User: How can a small helical binder hold on to a surface where a few greasy side chains lie scattered among charged and polar ones? That is the problem at this mostly helical site on antibiotic biosynthesis monooxygenase from Actinomycetes.

Target sequence: MSVIRARAVNQGRSADWAEAKATAGQMVDLARDFDGVHYYEMYVDEAEHRLVNLAEYADEAAWRAWIQANRPLGSQLMTTVDVIAMEVYGELSPELRASIMSYTAATTYPRLAG

Starting minibinder, 84 residues: SEEDRPLVEYMRELLEEDRRRLAEAESAEDRRVIEMLARRVANAAANISIMMDAAGPDDPDPDFIRLLEAAEELLARVEEYLRQ

A model of the two together, with the target as the first chain:
């Protein structure tokens, strides 16, 4: 199975910014030793209240396992931010791809070769 | 499932709040707020879909099915407003 990479850009609101950062930090902590997550990083723009997540998963099964483990924190983050970009790279099952594409700013990029 | 009940309740409350906000924005004819709500609801629906799909195709949780249906109904309402 091929590696999955994802980039998500999250726009926070001023009132929720402290909570958004705290939740994102907890997600990074959860991911640090999670099997099949190669990296899971959060980057911040304090002036714009923006969080950028960069992550790599061993394969789709690893990503699905991560989604399940992260459900409470991910759902909490969703209450504090608006997803303004979601880019996913790699080969995805049609079902998971369809779910990702339901985000308004989502794009998927299958592998060209190799 | 029983593990998901607090999460399901939390997400249901968020959708109910968004429904109330939409009704207010429709009455005020506040298109900017309605566009913001459209993005929030679409992202909520996508998140619910991803969580359901990640759990596997067999025996989907009926609470998540109801959440997704509620989110999709709200999104359809917003999209119809924005078409005008």
């Amino acid at each position: 199975m091929s590696v999955i990479r994802a980039r998500a850009v999250n726009q926070g609101r001023s009132a929720d910014w402290a909570e958004a950062k705290a939740t994102a930090g907890q997600m990074v902590d959860l991911a640090r030793d999670f099997d099949g997550v190669h990296y899971y990083e959060m980057y911040v723009d304090e002036a714009e209240h923006r969080l950028v997540n960069l992550a790599e998963y061993a394969d789709e099964a690893a990503w699905r396992a991560w989604i399940q483990a992260n459900r409470p924190l991910g759902s909490q983050l969703m209450t504090t931010v608006d997803v303004i970009a979601m880019e996913v790279y790699g080969e995805l099952s049609p079902e998971l791809r369809a779910s990702i594409m339901s985000y308004t700013a989502a794009t998927t990029y299958p592998r060209l070769a190799g | 499932s029983e593990e998901d009940r607090p999460l399901v309740e939390y997400m249901r409350e968020l959708l109910e709040e968004d429904r109330r906000r939409l009704a207010e924005a429709e009455s005020a004819e506040d298109r900017r707020v309605i566009e913001m709500l459209a993005r929030r609801v679409a992202n909520a629906a996508a998140n619910i879909s991803i969580m359901m799909d990640a759990a596997g195709p067999d025996d989907p949780d009926p609470d998540f099915i109801r959440l997704l249906e509620a989110a999709e109904e709200l999104l359809a309402r917003v999209e119809e407003y924005l078409r005008q």

Advisor: In general, a binder has to cover the nonpolar patches while giving any polar groups it buries a partner in place of water. All structures and outcomes here are computed rather than measured, so real binding may differ.

User: Does D4M+M51L disrupt the binder's association with the target?

Advisor: Yes, association is predicted to suffer. The binder loses a charge at Asp4 in helix 1 and gains a branched side chain in place of Met51 in helix 2. Neither design has a reliable placement on the target, so contacts cannot explain the result. The starting design remains the current lead.

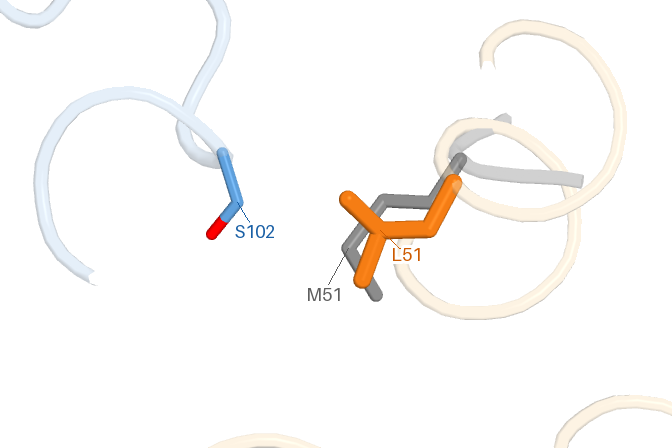
M51L near target Ser102, with the old binder laid onto the new pose; old side chains are gray, new ones orange and target residues blue. Throughout, dashed lines are the polar contacts of just the one model drawn; a bond that most other predictions lack is treated as absent in the text.

User: Will the target be bound less tightly after A44L?

Advisor: Yes, less tightly, according to the prediction. This substitution adds nonpolar bulk to helix 2, but the binding arrangement stays too uncertain to show why that hurts. Ala44 stays.

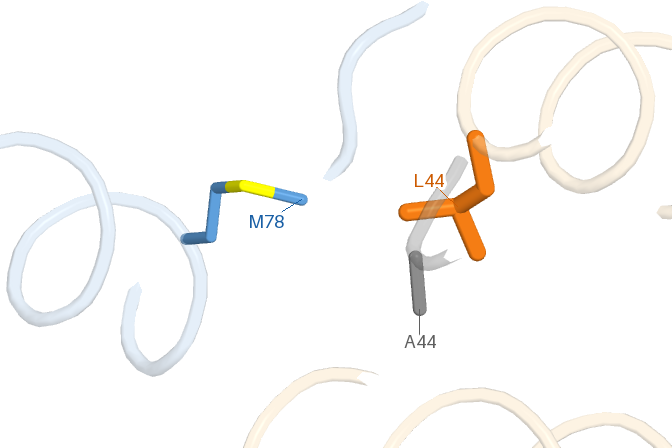
A44L shown with target Met78.

User: If the M51R+D53E mutant were made, would it lose grip on the target?

Advisor: Yes, its grip is expected to loosen. Helix 2 gains a positive charge and a longer acidic side chain, still without settling into a credible pose. Neither substitution can be singled out, and both are dropped.

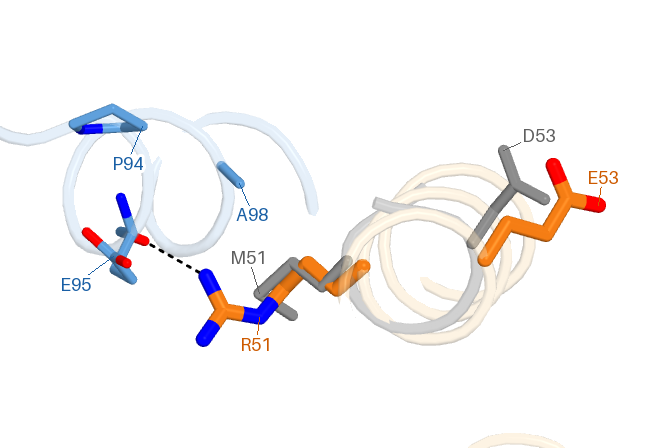
M51R+D53E with target Pro94, Glu95 and Ala98, the old binder laid onto the new pose.

User: Is D53Y predicted to strengthen or weaken binding?

Advisor: It is predicted to strengthen it, and a defined pose emerges where there was none. Tyr53 in helix 2 hydrogen-bonds to target Glu60 and lies against Glu60, Arg64, Glu95, Leu96 and Ser99, while its backbone hydrogen-bonds to Arg64. The ring probably covers nonpolar surface that aspartate cannot, and spares the two target glutamates a negative neighbor. This mutant becomes the current lead.

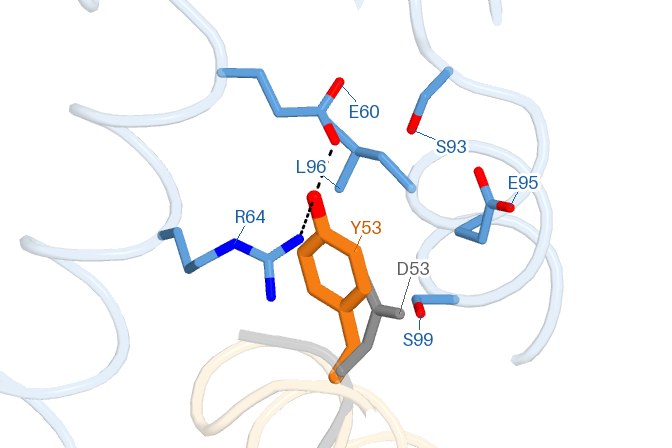
D53Y among target Glu60, Arg64, Ser93, Glu95, Leu96 and Ser99.

User: Does N47V+A54D disrupt association?

Advisor: Yes, modelled association is disrupted. In the current lead's helix 2, Asn47 hydrogen-bonds to target Ser75 and touches Met78, while Ala54 rests on target Ile67. The mutant no longer docks convincingly and is set aside. Valine cannot make that hydrogen bond, and aspartate brings charge to a greasy contact, so either could be responsible.

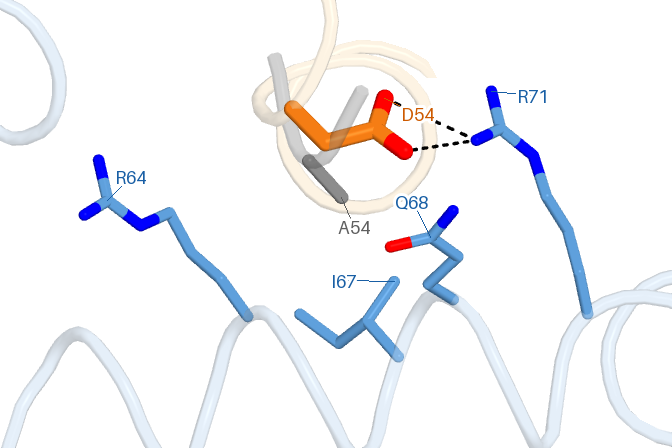
A54D with target Arg64, Ile67, Gln68 and Arg71.

User: Will the target be held less tightly after D4P+L14H?

Advisor: Yes, the computed hold is weaker, so neither substitution is kept. In helix 1, Asp4 forms a salt bridge with target Arg71, whereas Pro4 finds no lasting partner. His14 touches target Thr79 as Leu14 does. Binder Asn47 also loses its hydrogen bond to Ser75. The missing polar links are a plausible cause, though the two substitutions cannot be separated.

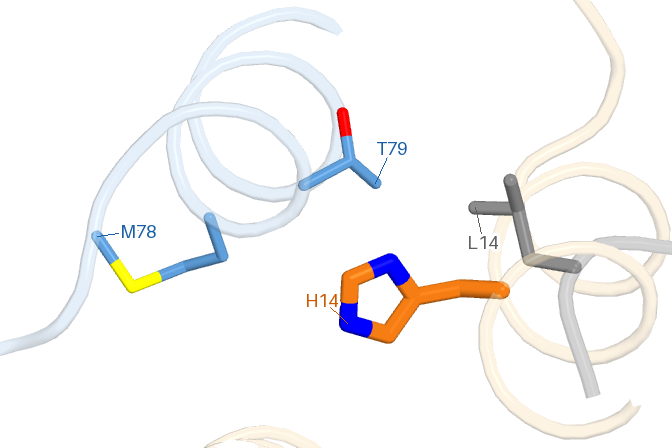
L14H beside target Met78 and Thr79.

User: Would an A54M mutant lose grip?

Advisor: Yes, its predicted grip loosens. Binder Ala54 touches target Ile67, and methionine also reaches Trp63, Arg64 and Leu96, but the binder shifts. Its Leu7 moves from target Arg71 to Ser75 and Met78, its Leu14 leaves Thr79, and its Tyr10 gains a hydrogen bond to Arg13. The extra bulk seems to cost more in overall fit than it earns locally. Ala54 stays.

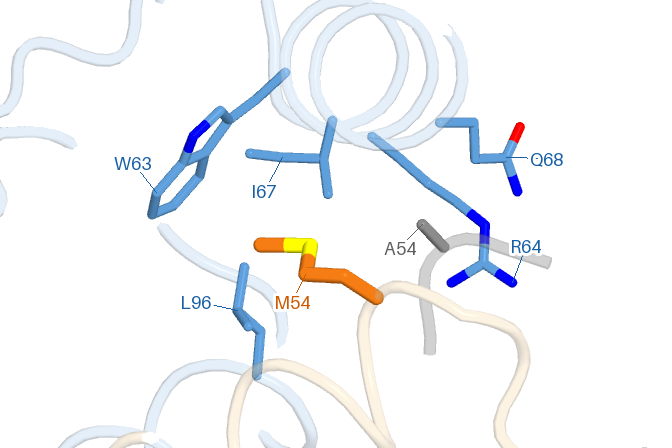
A54M among target Trp63, Arg64, Ile67, Gln68 and Leu96.

User: Is Y10A+S49R expected to strengthen or weaken binding?

Advisor: It is expected to strengthen it. Tyr10 in helix 1 only grazes target Gln76 and Thr79, and alanine makes no persistent contact. In helix 2, Arg49 brushes target Ser99 and Ser102 just as serine does.

Elsewhere, binder Asn47 switches its hydrogen bond from target Ser75 to Tyr103, binder Leu7 settles against Ser75, and binder Arg40 loses a hydrogen bond to the Thr79 backbone. The benefit may be indirect and cannot be assigned to either substitution. Both enter the current lead.

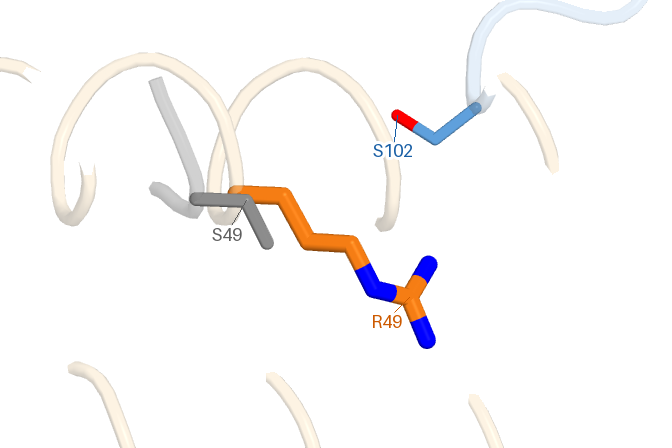
S49R near target Ser102.

User: Does M51L on its own disrupt association?

Advisor: No, it is predicted to promote association. Binder Met51 skims target Arg71 and Ser75, whereas leucine sits against Arg71. Binder Glu3 gains a salt bridge to that arginine, and binder Ile50 meets Ile67. Binder Asn47 returns from Tyr103 to Ser75, which Leu7 leaves.

The less flexible leucine may seat helix 2 better. Its earlier setback came alongside D4M and in a different background. This time it is carried forward.

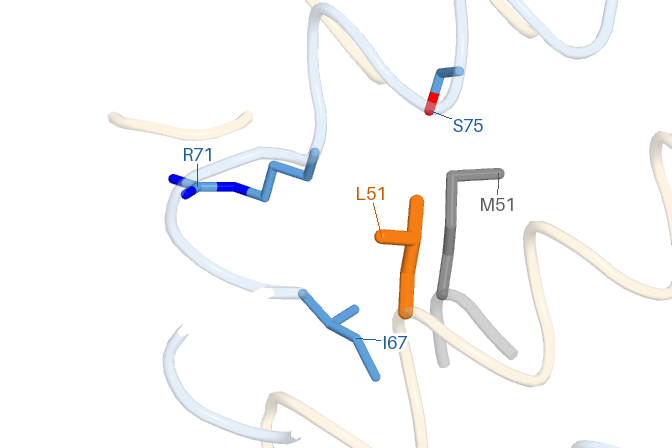
M51L with target Ile67, Arg71 and Ser75.

User: Will the target be bound less tightly after A46Q?

Advisor: Yes, far less tightly in the prediction. Ala46 in helix 2 nestles against target Ser102 and Tyr103. Glutamine keeps only the Tyr103 contact, and the backbone of binder Ala54 loses its hydrogen bond to Arg64. A long side chain probably fits poorly where the proteins approach so closely. The current lead stands.

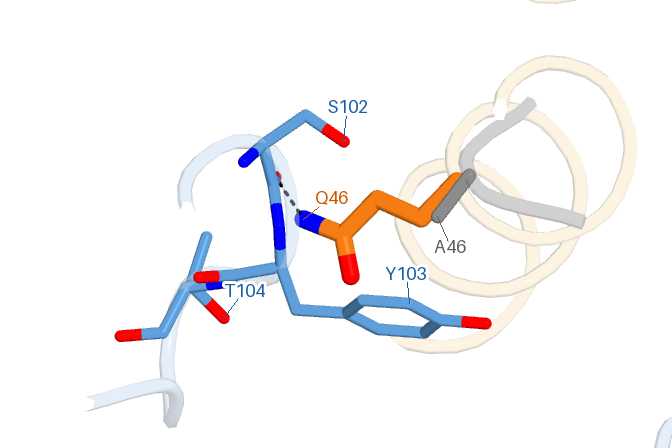
A46Q beside target Ser102, Tyr103 and Thr104.

User: Would the binder lose grip with A54D alone?

Advisor: Yes, its modelled grip loosens. Binder Ala54 contacts target Ile67 and Gln68 and hydrogen-bonds through its backbone to Arg64, while aspartate only brushes Ile67 and Arg71. The binder's Glu3 salt bridge, Asn47 hydrogen bond and Ile50 contact with Ile67 also go, despite new contacts from Leu7 and Asn43. Taken with A54M, this suggests a preference for a small, uncharged residue, and alanine stays.

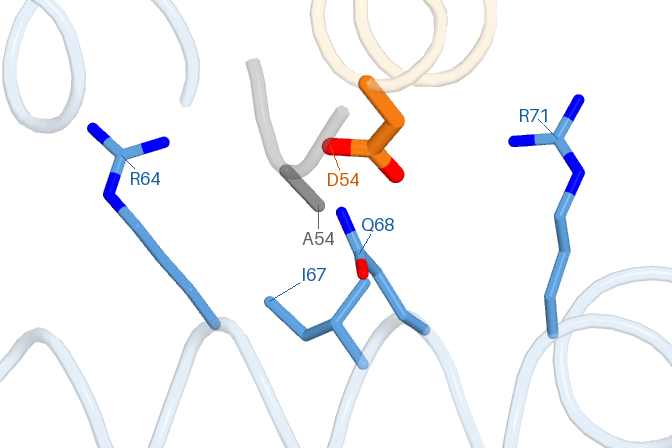
A54D among target Arg64, Ile67, Gln68 and Arg71.

User: Is A10Y+M36E predicted to strengthen or weaken binding?

Advisor: It is predicted to strengthen it, and both substitutions join the current lead. The restored Tyr10 rests on target Thr79, where alanine offers no stable contact. Glu36 in helix 2 just reaches target Arg13, while Met36 has no regular partner. Ring packing, weak charge attraction or both could account for the gain.

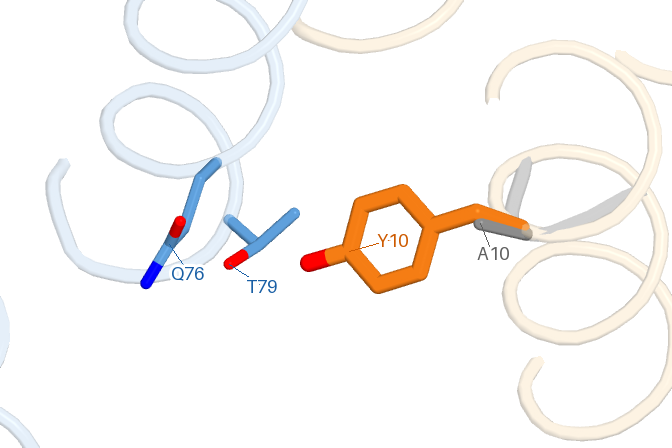
A10Y near target Gln76 and Thr79.

User: Does N47Q disrupt association?

Advisor: Yes, the predicted disruption is severe. Like binder Asn47, glutamine hydrogen-bonds to target Ser75 and touches Met78, and it even adds a hydrogen bond to Tyr103. The contacts therefore do not explain the loss, although the extra methylene might strain the fit. Asn47 is retained.

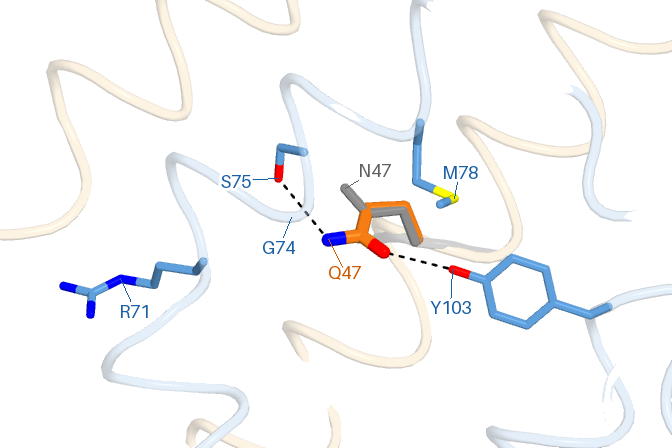
N47Q among target Arg71, Gly74, Ser75, Met78 and Tyr103.

User: Will the target be held less tightly after D4Q+N47M?

Advisor: Yes, the computed hold is much weaker. Binder Gln4 touches target Arg71 but cannot reproduce aspartate's salt bridge. Binder Met47 lies against Ser75 and Met78 without asparagine's hydrogen bond. New hydrogen bonds elsewhere, including binder Tyr10 to Thr79, apparently fail to compensate. Either substitution could dominate, and neither is kept.

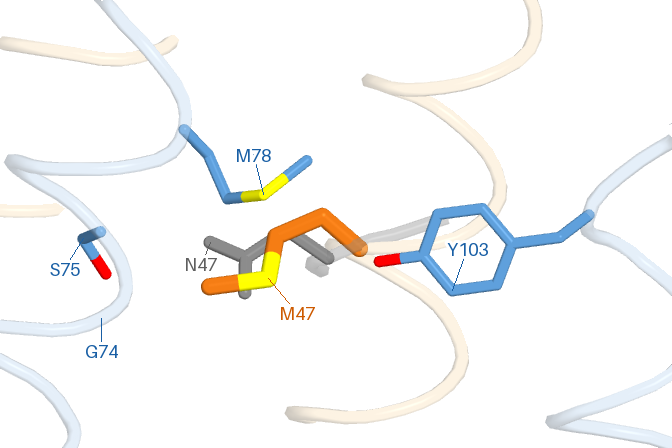
N47M with target Gly74, Ser75, Met78 and Tyr103.

User: If E3P+D18V were made, would it lose grip?

Advisor: No, its grip is expected to tighten. At the start of helix 1, Pro3 trades glutamate's salt bridge with target Arg71 for nonpolar contact with Pro72. Further along that helix, neither Asp18 nor Val18 engages the target consistently. Binder Tyr10 gains a hydrogen bond to target Arg13, and binder Arg40 and Asn43 settle against Arg13 and Asp82 respectively, though Ile50 leaves Ile67.

Proline is often comfortable in a helix's first turn, which may help, but the credit belongs to the pair. This mutant becomes the current lead.

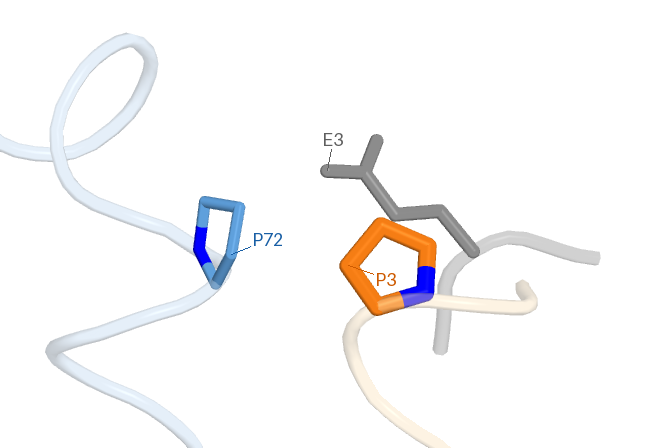
E3P beside target Pro72, with the old binder laid onto the new pose.

User: Is A46L+F64E predicted to strengthen or weaken binding?

Advisor: It is predicted to weaken it. Binder Leu46 keeps alanine's contacts with target Ser102 and Tyr103, and position 64 in helix 3 only grazes Arg71 with either side chain. Binder Asp4 now bonds to Ser75 through its backbone instead of its side chain. Crowding at position 46 would agree with A46Q, but losing Phe64 might also unsettle the binder's fold. Both substitutions are dropped.

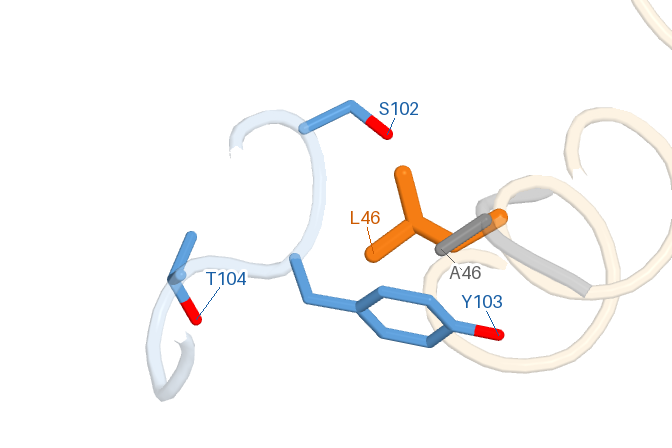
A46L beside target Ser102, Tyr103 and Thr104.

User: Does R40H disrupt association?

Advisor: No, predicted association is essentially unaffected. Arg40 in helix 2 lies against target Arg13 despite their shared positive charge, while histidine instead hydrogen-bonds to target Asp82. The lost packing may offset the new bond and the relief from repulsion. The current lead keeps Arg40.

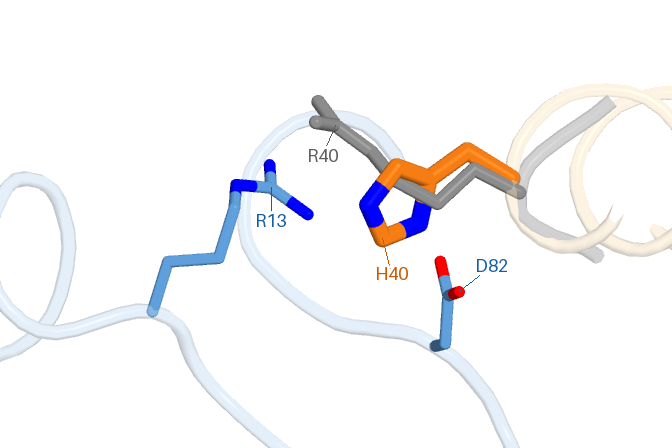
R40H with target Arg13 and Asp82.

User: Will the target be bound less tightly after P6G+N43E?

Advisor: Yes, far less tightly, as modelled. Asn43 in helix 2 hydrogen-bonds to target Asp82 and the Val83 backbone. Glutamate keeps the backbone bond but replaces the other with a close approach of negative charges. In helix 1, Pro6 and Gly6 both scarcely reach target Thr79. Repulsion is a likely cause, though glycine's flexibility could contribute. Neither is kept.

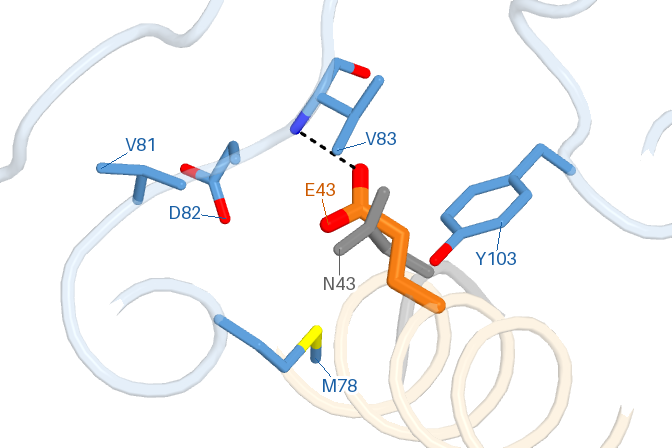
N43E among target Met78, Val81, Asp82, Val83 and Tyr103.

User: Which design comes out best overall, and what does this target want from a binder?

Advisor: The best carries E3P+D18V+M36E+S49R+M51L+D53Y. It is predicted to bind far better than the starting design, with a confidently modelled interface.

Final sequence: SEPDRPLVEYMRELLEEVRRRLAEAESAEDRRVIEELARRVANAAANIRILMYAAGPDDPDPDFIRLLEAAEELLARVEEYLRQ

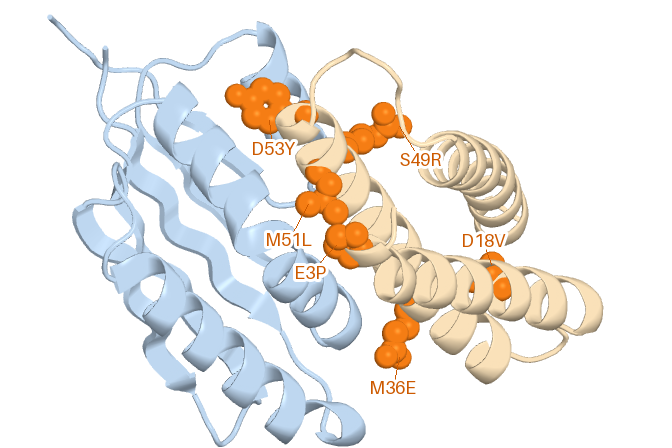
The whole final complex, with the target pale blue, the binder pale orange and side chains that differ from the start as orange spheres.

The predictions favor an interface carried mainly by binder helix 2. Tyrosine at 53 covers the target patch around Arg64 and Leu96 and hydrogen-bonds to Glu60. Leucine at 51, which ends up against target Met78, is preferred to methionine, and neighboring Ile50 rests on target Ser99. Small alanines suit positions 46 and 54. Asparagine suits position 43, facing target Asp82 and Val83, and position 47, facing Met78 and Tyr103.

Binder helix 1 adds support through Pro3 on target Pro72, an acidic Asp4 paired with Arg71, a nonpolar Leu7 on Met78 and Thr79, and Tyr10 reaching Thr79 and Arg13.

The predictions most clearly disfavor bulk or negative charge at 54 and glutamine at 46 or 47. Paired substitutions also caution against leucine at 46, nonpolar residues at 47, an acid at 43 and loss of the acid at 4. Throughout, they favor side chains whose size and charge fit the site over those that simply touch more of it.